How does an antibody grip a surface where exposed proline, leucine and aromatic side chains lie among arginines and aspartates? It has to cover the greasy parts while leaving each charge and backbone polar group either a partner or access to water. That is the problem posed by a largely helical site on the GIY-YIG domain of UvrABC system protein C from Prochlorococcus marinus.

The target sequence is: KSSGCYLFKDIDNNLLYIGKSKKLRSRVSSYFNNYSDLTPRLSLMVRQITEIEIIVTDSEYEALNLESNLIKTNKPYFNI

The starting binder, an antibody Fv with heavy and light variable domains, is: VH: QLQLQESGPGLVKPSETLTLTCTVSGGSVSSKYEFWVWIRQPPGKGLEWIGHITYDGTAYYNPSLKSRVTVSVDTSKNQFSLKLNSVAATDTALYYCARLGFLDQGDTIDIWGQGTLVTVSS VL: QSALTQPASVSGSPGQSITISCTGTSSKVGNIDFLSWYQQHPGKAPELMIYKVSFRPSGVSDRFSGSKSGNTASLTISGLQAEDEADYYCSSFDSSLGFVFGGGTKLTVL

This is the structural model for those sequences.
Amino acid sequence: KSSGCYLFKDIDNNLLYIGKSKKLRSRVSSYFNNYSDLTPRLSLMVRQITEIEIIVTDSEYEALNLESNLIKTNKPYFNI
Amino acid sequence: QLQLQESGPGLVKPSETLTLTCTVSGGSVSSKYEFWVWIRQPPGKGLEWIGHITYDGTAYYNPSLKSRVTVSVDTSKNQFSLKLNSVAATDTALYYCARLGFLDQGDTIDIWGQGTLVTVSS
Amino acid sequence: QSALTQPASVSGSPGQSITISCTGTSSKVGNIDFLSWYQQHPGKAPELMIYKVSFRPSGVSDRFSGSKSGNTASLTISGLQAEDEADYYCSSFDSSLGFVFGGGTKLTVL
Repeated sequence: KSSGCYLFKDIDNNLLYIGKSKKLRSRVSSYFNNYSDLTPRLSLMVRQITEIEIIVTDSEYEALNLESNLIKTNKPYFNI
Repeated sequence: QLQLQESGPGLVKPSETLTLTCTVSGGSVSSKYEFWVWIRQPPGKGLEWIGHITYDGTAYYNPSLKSRVTVSVDTSKNQFSLKLNSVAATDTALYYCARLGFLDQGDTIDIWGQGTLVTVSS
Repeated sequence: QSALTQPASVSGSPGQSITISCTGTSSKVGNIDFLSWYQQHPGKAPELMIYKVSFRPSGVSDRFSGSKSGNTASLTISGLQAEDEADYYCSSFDSSLGFVFGGGTKLTVL
């Protein structure tokens, strides 16, 4: 139920993807439960995930700002 | 600069197995960021996706061909290959290998080989 | 037949603008946000002209543009030239069918 950001990393600790959600557990779980609906890009990404980092924020607004900054700074391979 | 080159027989007899190989240069079939793709085009007709494969050997196939097709990767030779079993005249086509890349992470087939004509004939 | 439907042919005169449509059928190919357009001259491999509906790869003329409305994508070629005469294919991904190509549109420059 927490708002925040999630970071997907591969076995070499490379940052694959950064996302935000107001329901972090639900959002992160959906990548692994609905794999048949993934695009080729997302399917390729999910297969490489070995670590998930969570950063909880106090609000959706903070989550949005944190996500934007993290993406701008890190330029993860799978973010659009 | 990434380049793809198809190789294999130009003529195959009906009921036999067609095997084609794509040699990748300027890039790596072990890349975790691309799929390696086979597409064909019968003479005078449209494009048909055959299948594609990831670095770890996970392959995806056109449902209409799935029972007869195998795609594989050989990391030691930096190649990927197509096997199509039990060929018939309707399998006569130009066969292309290609890369499915992420141009702005958009799932795009962006680099194509020149194509190789395979004729199925007695 | 194809999950992506294109007209069989279109034509135009030099200097005109033409539009080629590509429509996802009502069922599985509903998300065309990642639709691409390819140009194929006779005897040549297809060349990517537009990806992600409206983006041009480096080296593709700005006379080529893409757009969508609902389930229909459009490729527009302005300032039509003789070398634009080719076959054009749209392509997208469908979760049950895999990669799908439209049937192709032959563009004739009059």

Residues are numbered sequentially along each chain, not by an antibody numbering scheme. Every structure and binding outcome here is computed rather than measured. Each mutant is made from the running best and compared with it, beginning with the starting Fv.

The first mutant combines heavy Tyr33→Arg and Phe35→Tyr in CDR-H1 with light Phe93→Tyr in CDR-L3. The starting Fv has no reliable placement on the target, so the old residues have no contacts to describe. After these changes, the binder is predicted to hold on more tightly, and all three are carried forward. Heavy Arg33 lies against target Tyr77 and Phe78, and light Tyr93 against target Pro40. Heavy Tyr35 touches target Pro40 and Leu44 and hydrogen bonds to the proline's backbone. That bond is a plausible anchor, though this mutant cannot apportion the credit.

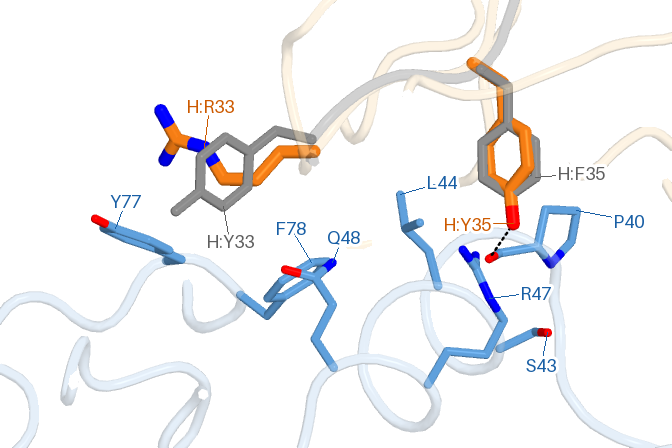
Heavy Tyr33→Arg and Phe35→Tyr near target Pro40, Leu44, Tyr77 and Phe78, with old side chains gray, new ones orange and target residues blue. The close-ups each come from a single predicted structure, whose polar contacts are dashed; the text follows the consensus of the predictions, so the two can differ.

Next come heavy Thr54→Gln in CDR-H2 and heavy Phe102→Tyr and Gln105→Asn in CDR-H3. The threonine touches target Leu44, the phenylalanine target Arg41, Leu44 and Phe78, and the glutamine target Arg41 and Ile80. This set is likely detrimental to binding relative to the running best. The mutant no longer docks convincingly, which suggests that even modest shifts in length or polarity can spoil the fit.

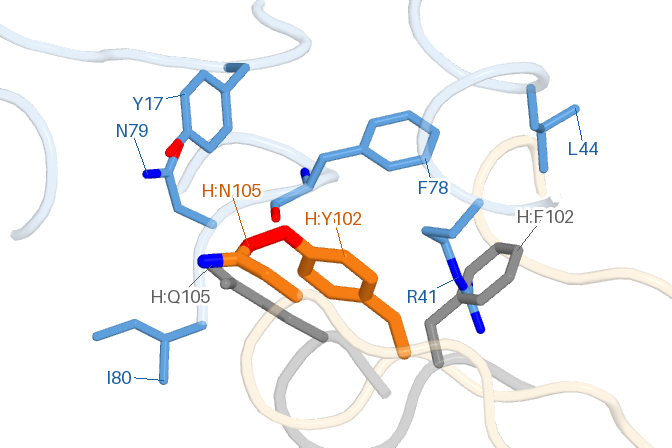
Heavy Phe102→Tyr and Gln105→Asn with target Arg41, Leu44, Phe78 and Ile80.

Now consider heavy Lys32→Arg and Glu34→Ala in CDR-H1, with light Lys28→Asp in CDR-L1. Heavy Lys32 forms a salt bridge with target Asp12 and bonds through its backbone to target Gln48. Heavy Glu34 grazes target Leu44, and light Lys28 has no lasting contact. Here is the call: predicted binding is sharply up, and this becomes the running best. The changed positions keep the same contacts, so they do not explain the gain. Elsewhere, heavy Tyr55 reaches target Leu44 and heavy Gln105 bonds to the backbone of target Asn79, while some other packing is lost. Removing a carboxylate from beside a leucine may help.

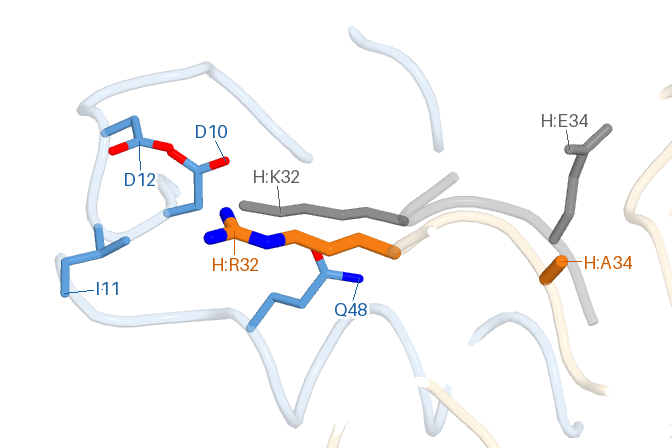
Heavy Lys32→Arg and Glu34→Ala with target Asp10, Asp12 and Gln48.

Heavy Phe102→Gln replaces a ring resting on target Arg41 and Leu44. After this change, the binder is expected to hold on far more loosely. No dependable binding mode remains. A flexible amide probably cannot replace a broad nonpolar face against the leucine and the arginine's aliphatic stem.

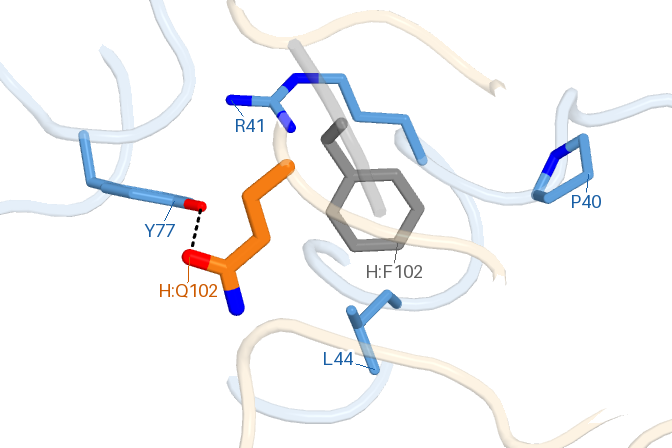
Heavy Phe102→Gln with target Pro40, Arg41, Leu44 and Tyr77.

Heavy Leu100→Trp and Asp107→Leu alter two CDR-H3 residues that touch target Pro40; the aspartate also hydrogen bonds to the backbone of target Arg41. The pair is predicted to be detrimental to binding. Both new residues still meet the proline, but leucine cannot make the side-chain hydrogen bond. Heavy Thr54 and Tyr55 move from target Leu44 to Arg47, and heavy Arg32 loses its bridge to target Asp12, as though the added bulk nudges the other loops.

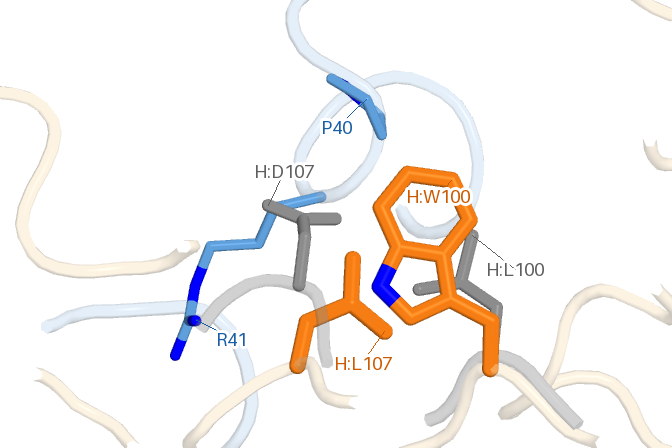
Heavy Asp107→Leu and Leu100→Trp near target Pro40 and Arg41, with the old binder laid onto the new pose.

Another mutant pairs heavy Asp107→Leu with heavy Tyr55→Asn, replacing both that aspartate and a CDR-H2 ring lying on target Leu44 and Gln48. The computed call is that binding is far down. The Fv finds no settled position, perhaps because it gives up a hydrogen bond and nonpolar cover at once.

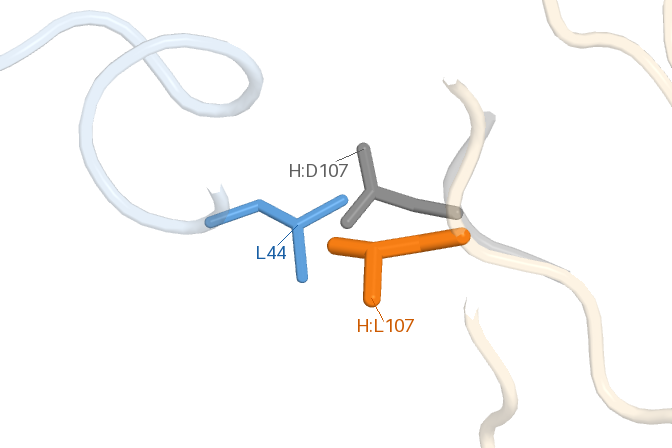
Heavy Asp107→Leu and target Leu44, with the old binder superposed on the new pose.

Take heavy Ala34→Val, Tyr55→Leu and Thr58→Trp together. The alanine brushes target Leu44, the tyrosine covers target Leu44 and Gln48, and the CDR-H2 threonine hydrogen bonds to target Arg47. After these changes, the modelled grip is looser than that of the running best. Heavy Val34 stays marginal, heavy Leu55 makes no consistent contact, and heavy Trp58 leans on the arginine without bonding to it. Heavy Thr54 also leaves target Leu44, and heavy Arg32 loses its bridge to target Asp12. These losses seem to outweigh the contacts gained elsewhere.

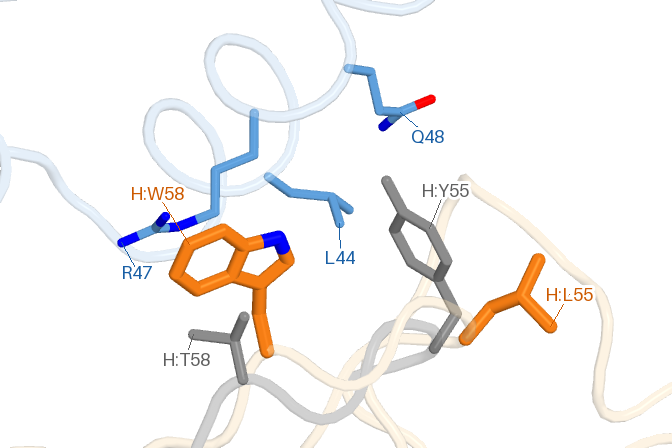
Heavy Thr58→Trp and Tyr55→Leu with target Leu44, Arg47 and Gln48.

Heavy Ala34→Pro and Leu100→Val change residues that, respectively, skim target Leu44 and press on target Pro40. The prediction is that they are strongly detrimental to binding. No trustworthy complex emerges. Proline may distort CDR-H1, or the shorter valine may fail to reach its partner.

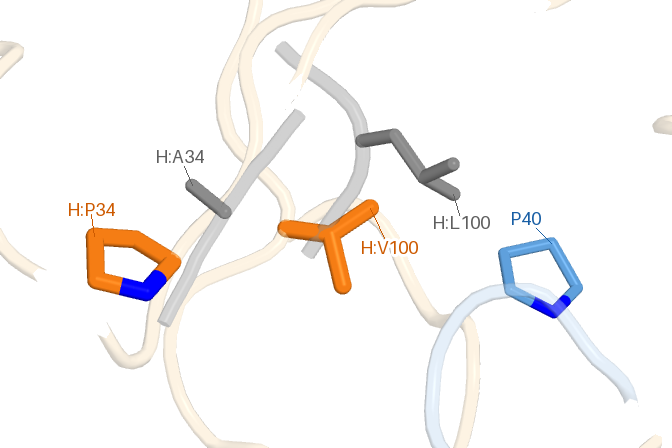
Heavy Ala34→Pro and Leu100→Val with target Pro40.

The next mutant carries heavy Thr58→Asp, Tyr60→Leu and Gln105→Leu. The threonine bonds to target Arg47, and the CDR-H2 tyrosine grazes target Ser43 and Arg47. The glutamine lies along target Arg41, Asn79 and Ile80, its amide bonded to the asparagine's backbone. Here is the call: expected binding is steeply down. Heavy Asp58 gains a salt bridge with target Arg47, while heavy Leu60 has no stable contact. Heavy Leu105 keeps the packing but lacks the amide's bond, a plausible cause. A new salt bridge does not guarantee a better design.

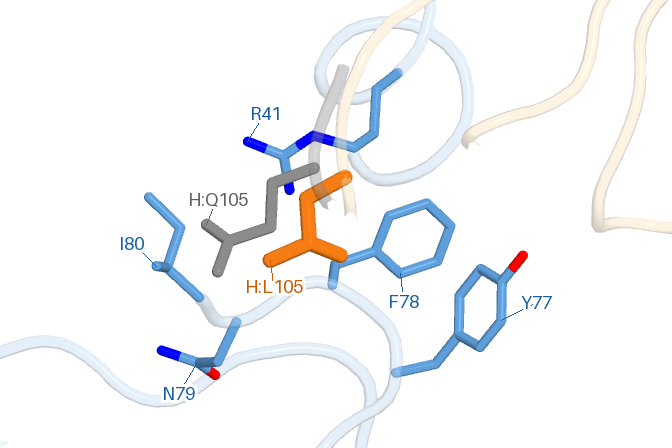
Heavy Gln105→Leu with target Arg41, Asn79 and Ile80.

Heavy Arg33→Tyr and Thr58→Ile replace an arginine that touches target Tyr77 and bonds to target Gln48, and the threonine bonded to target Arg47. After these changes, the binder is predicted to hold on slightly more tightly, and both are kept. Those hydrogen bonds disappear, but heavy Tyr33 spans target Tyr77 and Phe78, and heavy Ile58 rests on target Arg47. Heavy Gln105 adds a backbone-to-backbone bond with target Ile80. Better nonpolar contact may narrowly repay the lost bonds.

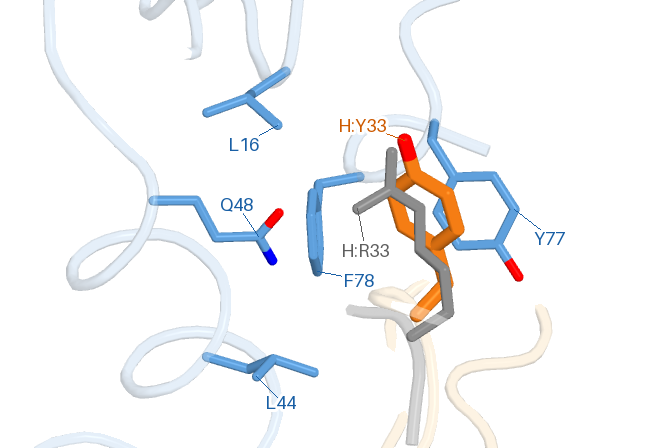
Heavy Arg33→Tyr with target Gln48, Tyr77 and Phe78.

Heavy Gln105→Ala trims the side chain that lies against target Arg41 and bonds to the backbone of target Asn79. This change is likely very detrimental to binding. Alanine keeps its backbone bond to target Arg41 but loses the amide's bond, and heavy Leu100, Phe102 and Asp107 each lose some packing. The glutamine therefore appears to help seat CDR-H3 as a whole.

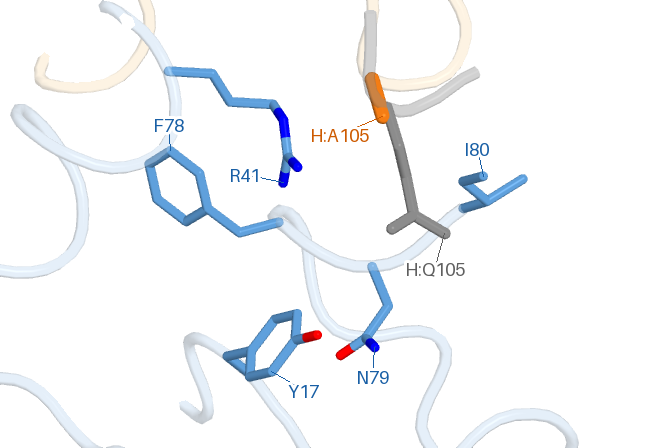
Heavy Gln105→Ala with target Arg41, Phe78, Asn79 and Ile80.

Now combine heavy Tyr33→Arg, Gln105→Asp and Gly106→Asp. The tyrosine covers target Tyr77 and Phe78, the glutamine bonds to target Arg41, Asn79 and Ile80, and the glycine just reaches target Arg41. The call is that predicted binding is far down, with no credible docking. Acids might seem natural partners for the arginine, but aspartate is shorter than glutamine and lacks its hydrogen bond donor. Replacing glycine may also strain the loop.

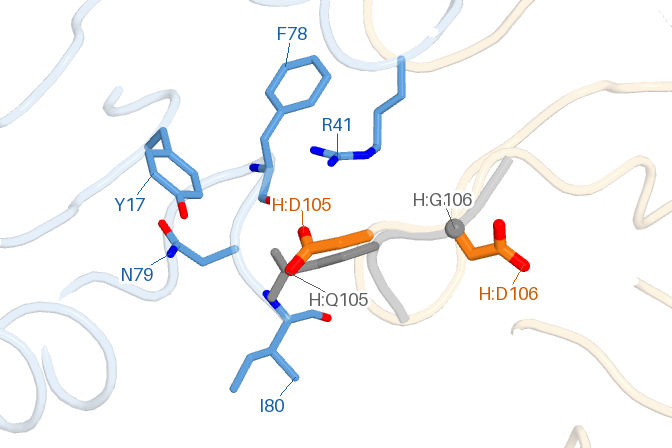
Heavy Gln105→Asp and Gly106→Asp with target Arg41, Asn79 and Ile80.

Heavy Arg32→His and Phe102→Glu come with light Ser95→Thr in CDR-L3. In the running best, the arginine pairs with target Asp10 and touches target Gln48, the phenylalanine meets target Arg41, Leu44 and Phe78, and the serine brushes target Ser36. After these changes, the computed hold is much looser. The Fv shifts: heavy His32 only grazes target Leu44, heavy Glu102 has no steady partner, and light Thr95 skims target Asp37 and Thr39. Losing both a salt bridge and a nonpolar ring probably unseats it.

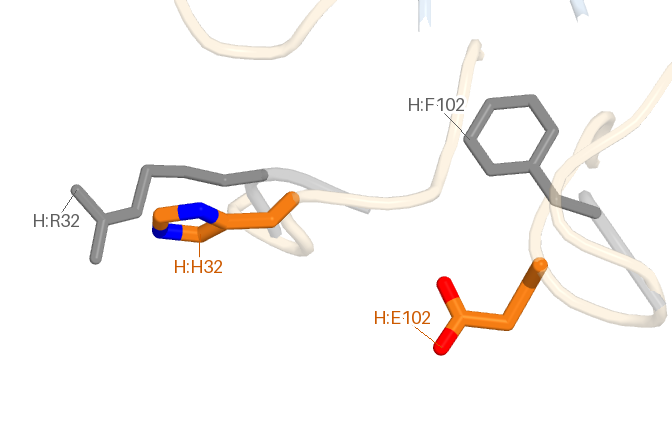
Heavy Arg32→His and Phe102→Glu, with the old binder laid onto the new pose and no target residue near enough to draw.

Heavy Tyr55→Thr and light Tyr93→Leu exchange rings that sit on target Leu44 and Pro40, respectively. The pair is expected to be highly detrimental to binding. The complex becomes too uncertain to read contacts from, but smaller branched side chains may leave both target residues poorly covered.

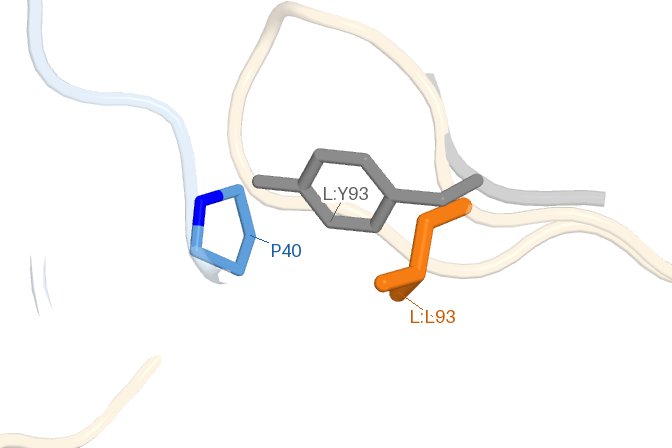
Light Tyr93→Leu and target Pro40, with the old binder overlaid on the new pose.

Heavy Tyr33→Trp enlarges the ring facing target Tyr77 and Phe78. Here is the call: modelled binding is down. Tryptophan retains both partners and adds target Leu16, so the contacts do not explain the decline. Touching more of the target need not mean fitting it better.

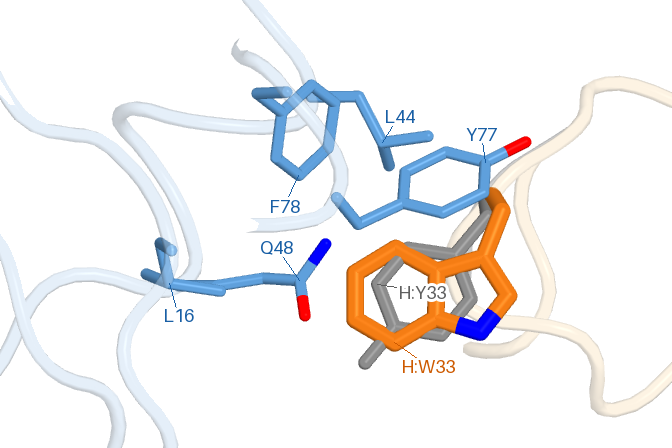
Heavy Tyr33→Trp with target Leu16, Tyr77 and Phe78.

Heavy Tyr35→Phe alters the residue that lies on target Pro40 and Leu44 and bonds to the proline's backbone. After this change, the binder is predicted to hold on far more loosely, and it has no reliable placement. Only the hydroxyl has gone, so its hydrogen bond is probably a key anchor. This also suggests that it contributed to the first mutant's gain.

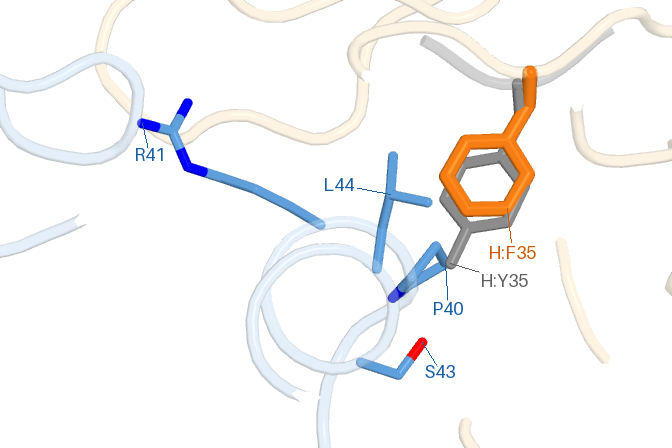
Heavy Tyr35→Phe with target Pro40, Arg41, Ser43 and Leu44.

Heavy Ala34→Ser, Ile58→Thr and Gln105→Asp affect, in turn, a glancing contact with target Leu44, packing against target Arg47, and bonds to target Arg41, Asn79 and Ile80. Together they are predicted to harm binding severely. No convincing arrangement survives. The aspartate is the leading suspect, since every mutant that replaces heavy Gln105 fares worse.

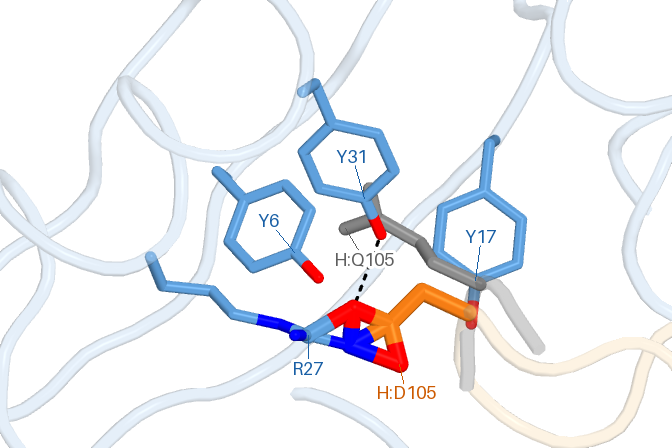
Heavy Gln105→Asp near target Tyr6, Tyr17, Arg27 and Tyr31, with the old binder laid onto the new pose.

Heavy Ile58→Tyr and light Tyr93→Phe change residues resting on target Arg47 and Pro40, respectively. The call is that predicted binding is about flat, so the running best stays. Each new ring keeps its predecessor's partner, with some reshuffling elsewhere. The hydroxyl of light Tyr93 thus looks dispensable, unlike that of heavy Tyr35.

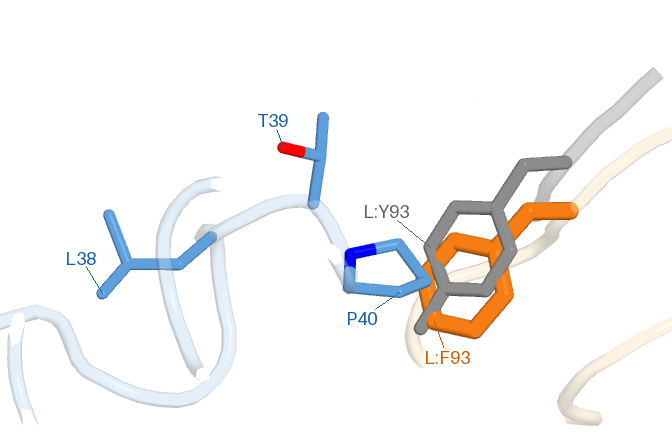
Light Tyr93→Phe with target Leu38, Thr39 and Pro40.

Light Phe34→Leu changes a CDR-L1 residue with no persistent target contact. After this change, the binder is expected to hold on more tightly, and the leucine is kept. It only brushes target Thr39, too little to explain the gain. It might let neighbouring loops settle more comfortably.

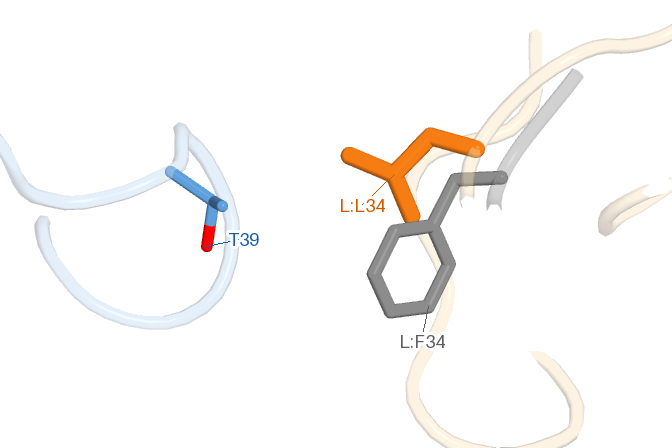
Light Phe34→Leu with target Thr39.

That mutant is the best design overall, and its sequence is: VH: QLQLQESGPGLVKPSETLTLTCTVSGGSVSSRYAYWVWIRQPPGKGLEWIGHITYDGIAYYNPSLKSRVTVSVDTSKNQFSLKLNSVAATDTALYYCARLGFLDQGDTIDIWGQGTLVTVSS VL: QSALTQPASVSGSPGQSITISCTGTSSDVGNIDLLSWYQQHPGKAPELMIYKVSFRPSGVSDRFSGSKSGNTASLTISGLQAEDEADYYCSSYDSSLGFVFGGGTKLTVL

It differs from the start by heavy Lys32→Arg, Glu34→Ala, Phe35→Tyr and Thr58→Ile, and by light Lys28→Asp, Phe34→Leu and Phe93→Tyr. It is predicted to bind far better than the starting Fv, although its interface is modelled with only moderate confidence.

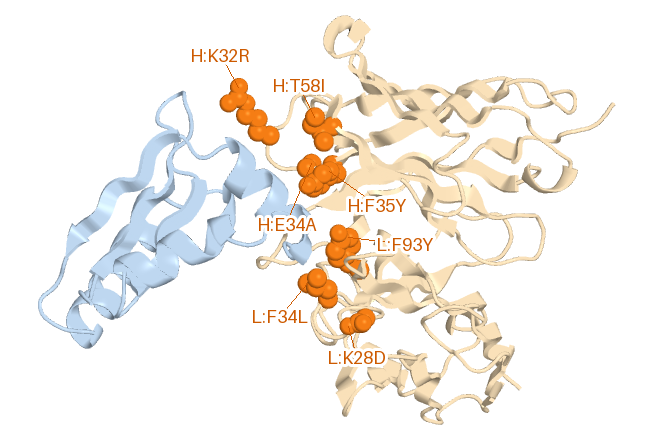
The whole final complex, with the target pale blue, the binder pale orange and side chains that differ from the start as orange spheres.

For this target, the predictions favor nonpolar cover over target Pro40, Arg41 and Leu44, fixed in place by hydrogen bonds to the target's backbone. Single changes give the clearest evidence for three positions: tyrosine at heavy 35 with its hydroxyl bonded to target Pro40, phenylalanine at heavy 102 against target Arg41, Leu44 and Phe78, and glutamine at heavy 105 reaching target Asn79. At heavy 33, tyrosine suits target Tyr77 and Phe78 better than tryptophan does.

Combined changes give more tentative support to arginine at heavy 32 facing target Asp10 and Asp12, alanine at heavy 34, and tyrosine at heavy 55 on target Leu44. Around target Pro40, they favor heavy Leu100 and Asp107 and an aromatic ring at light 93. Light Phe99 also meets that proline and heavy Asp56 pairs with target Arg47, though neither is tested. Heavy 58 appears fairly tolerant, and light 34 prefers leucine to phenylalanine. The predictions argue against removing the side-chain groups that bond to the target's backbone, trading contact rings for small or polar residues, and adding bulk or acidic groups merely because a possible partner lies nearby.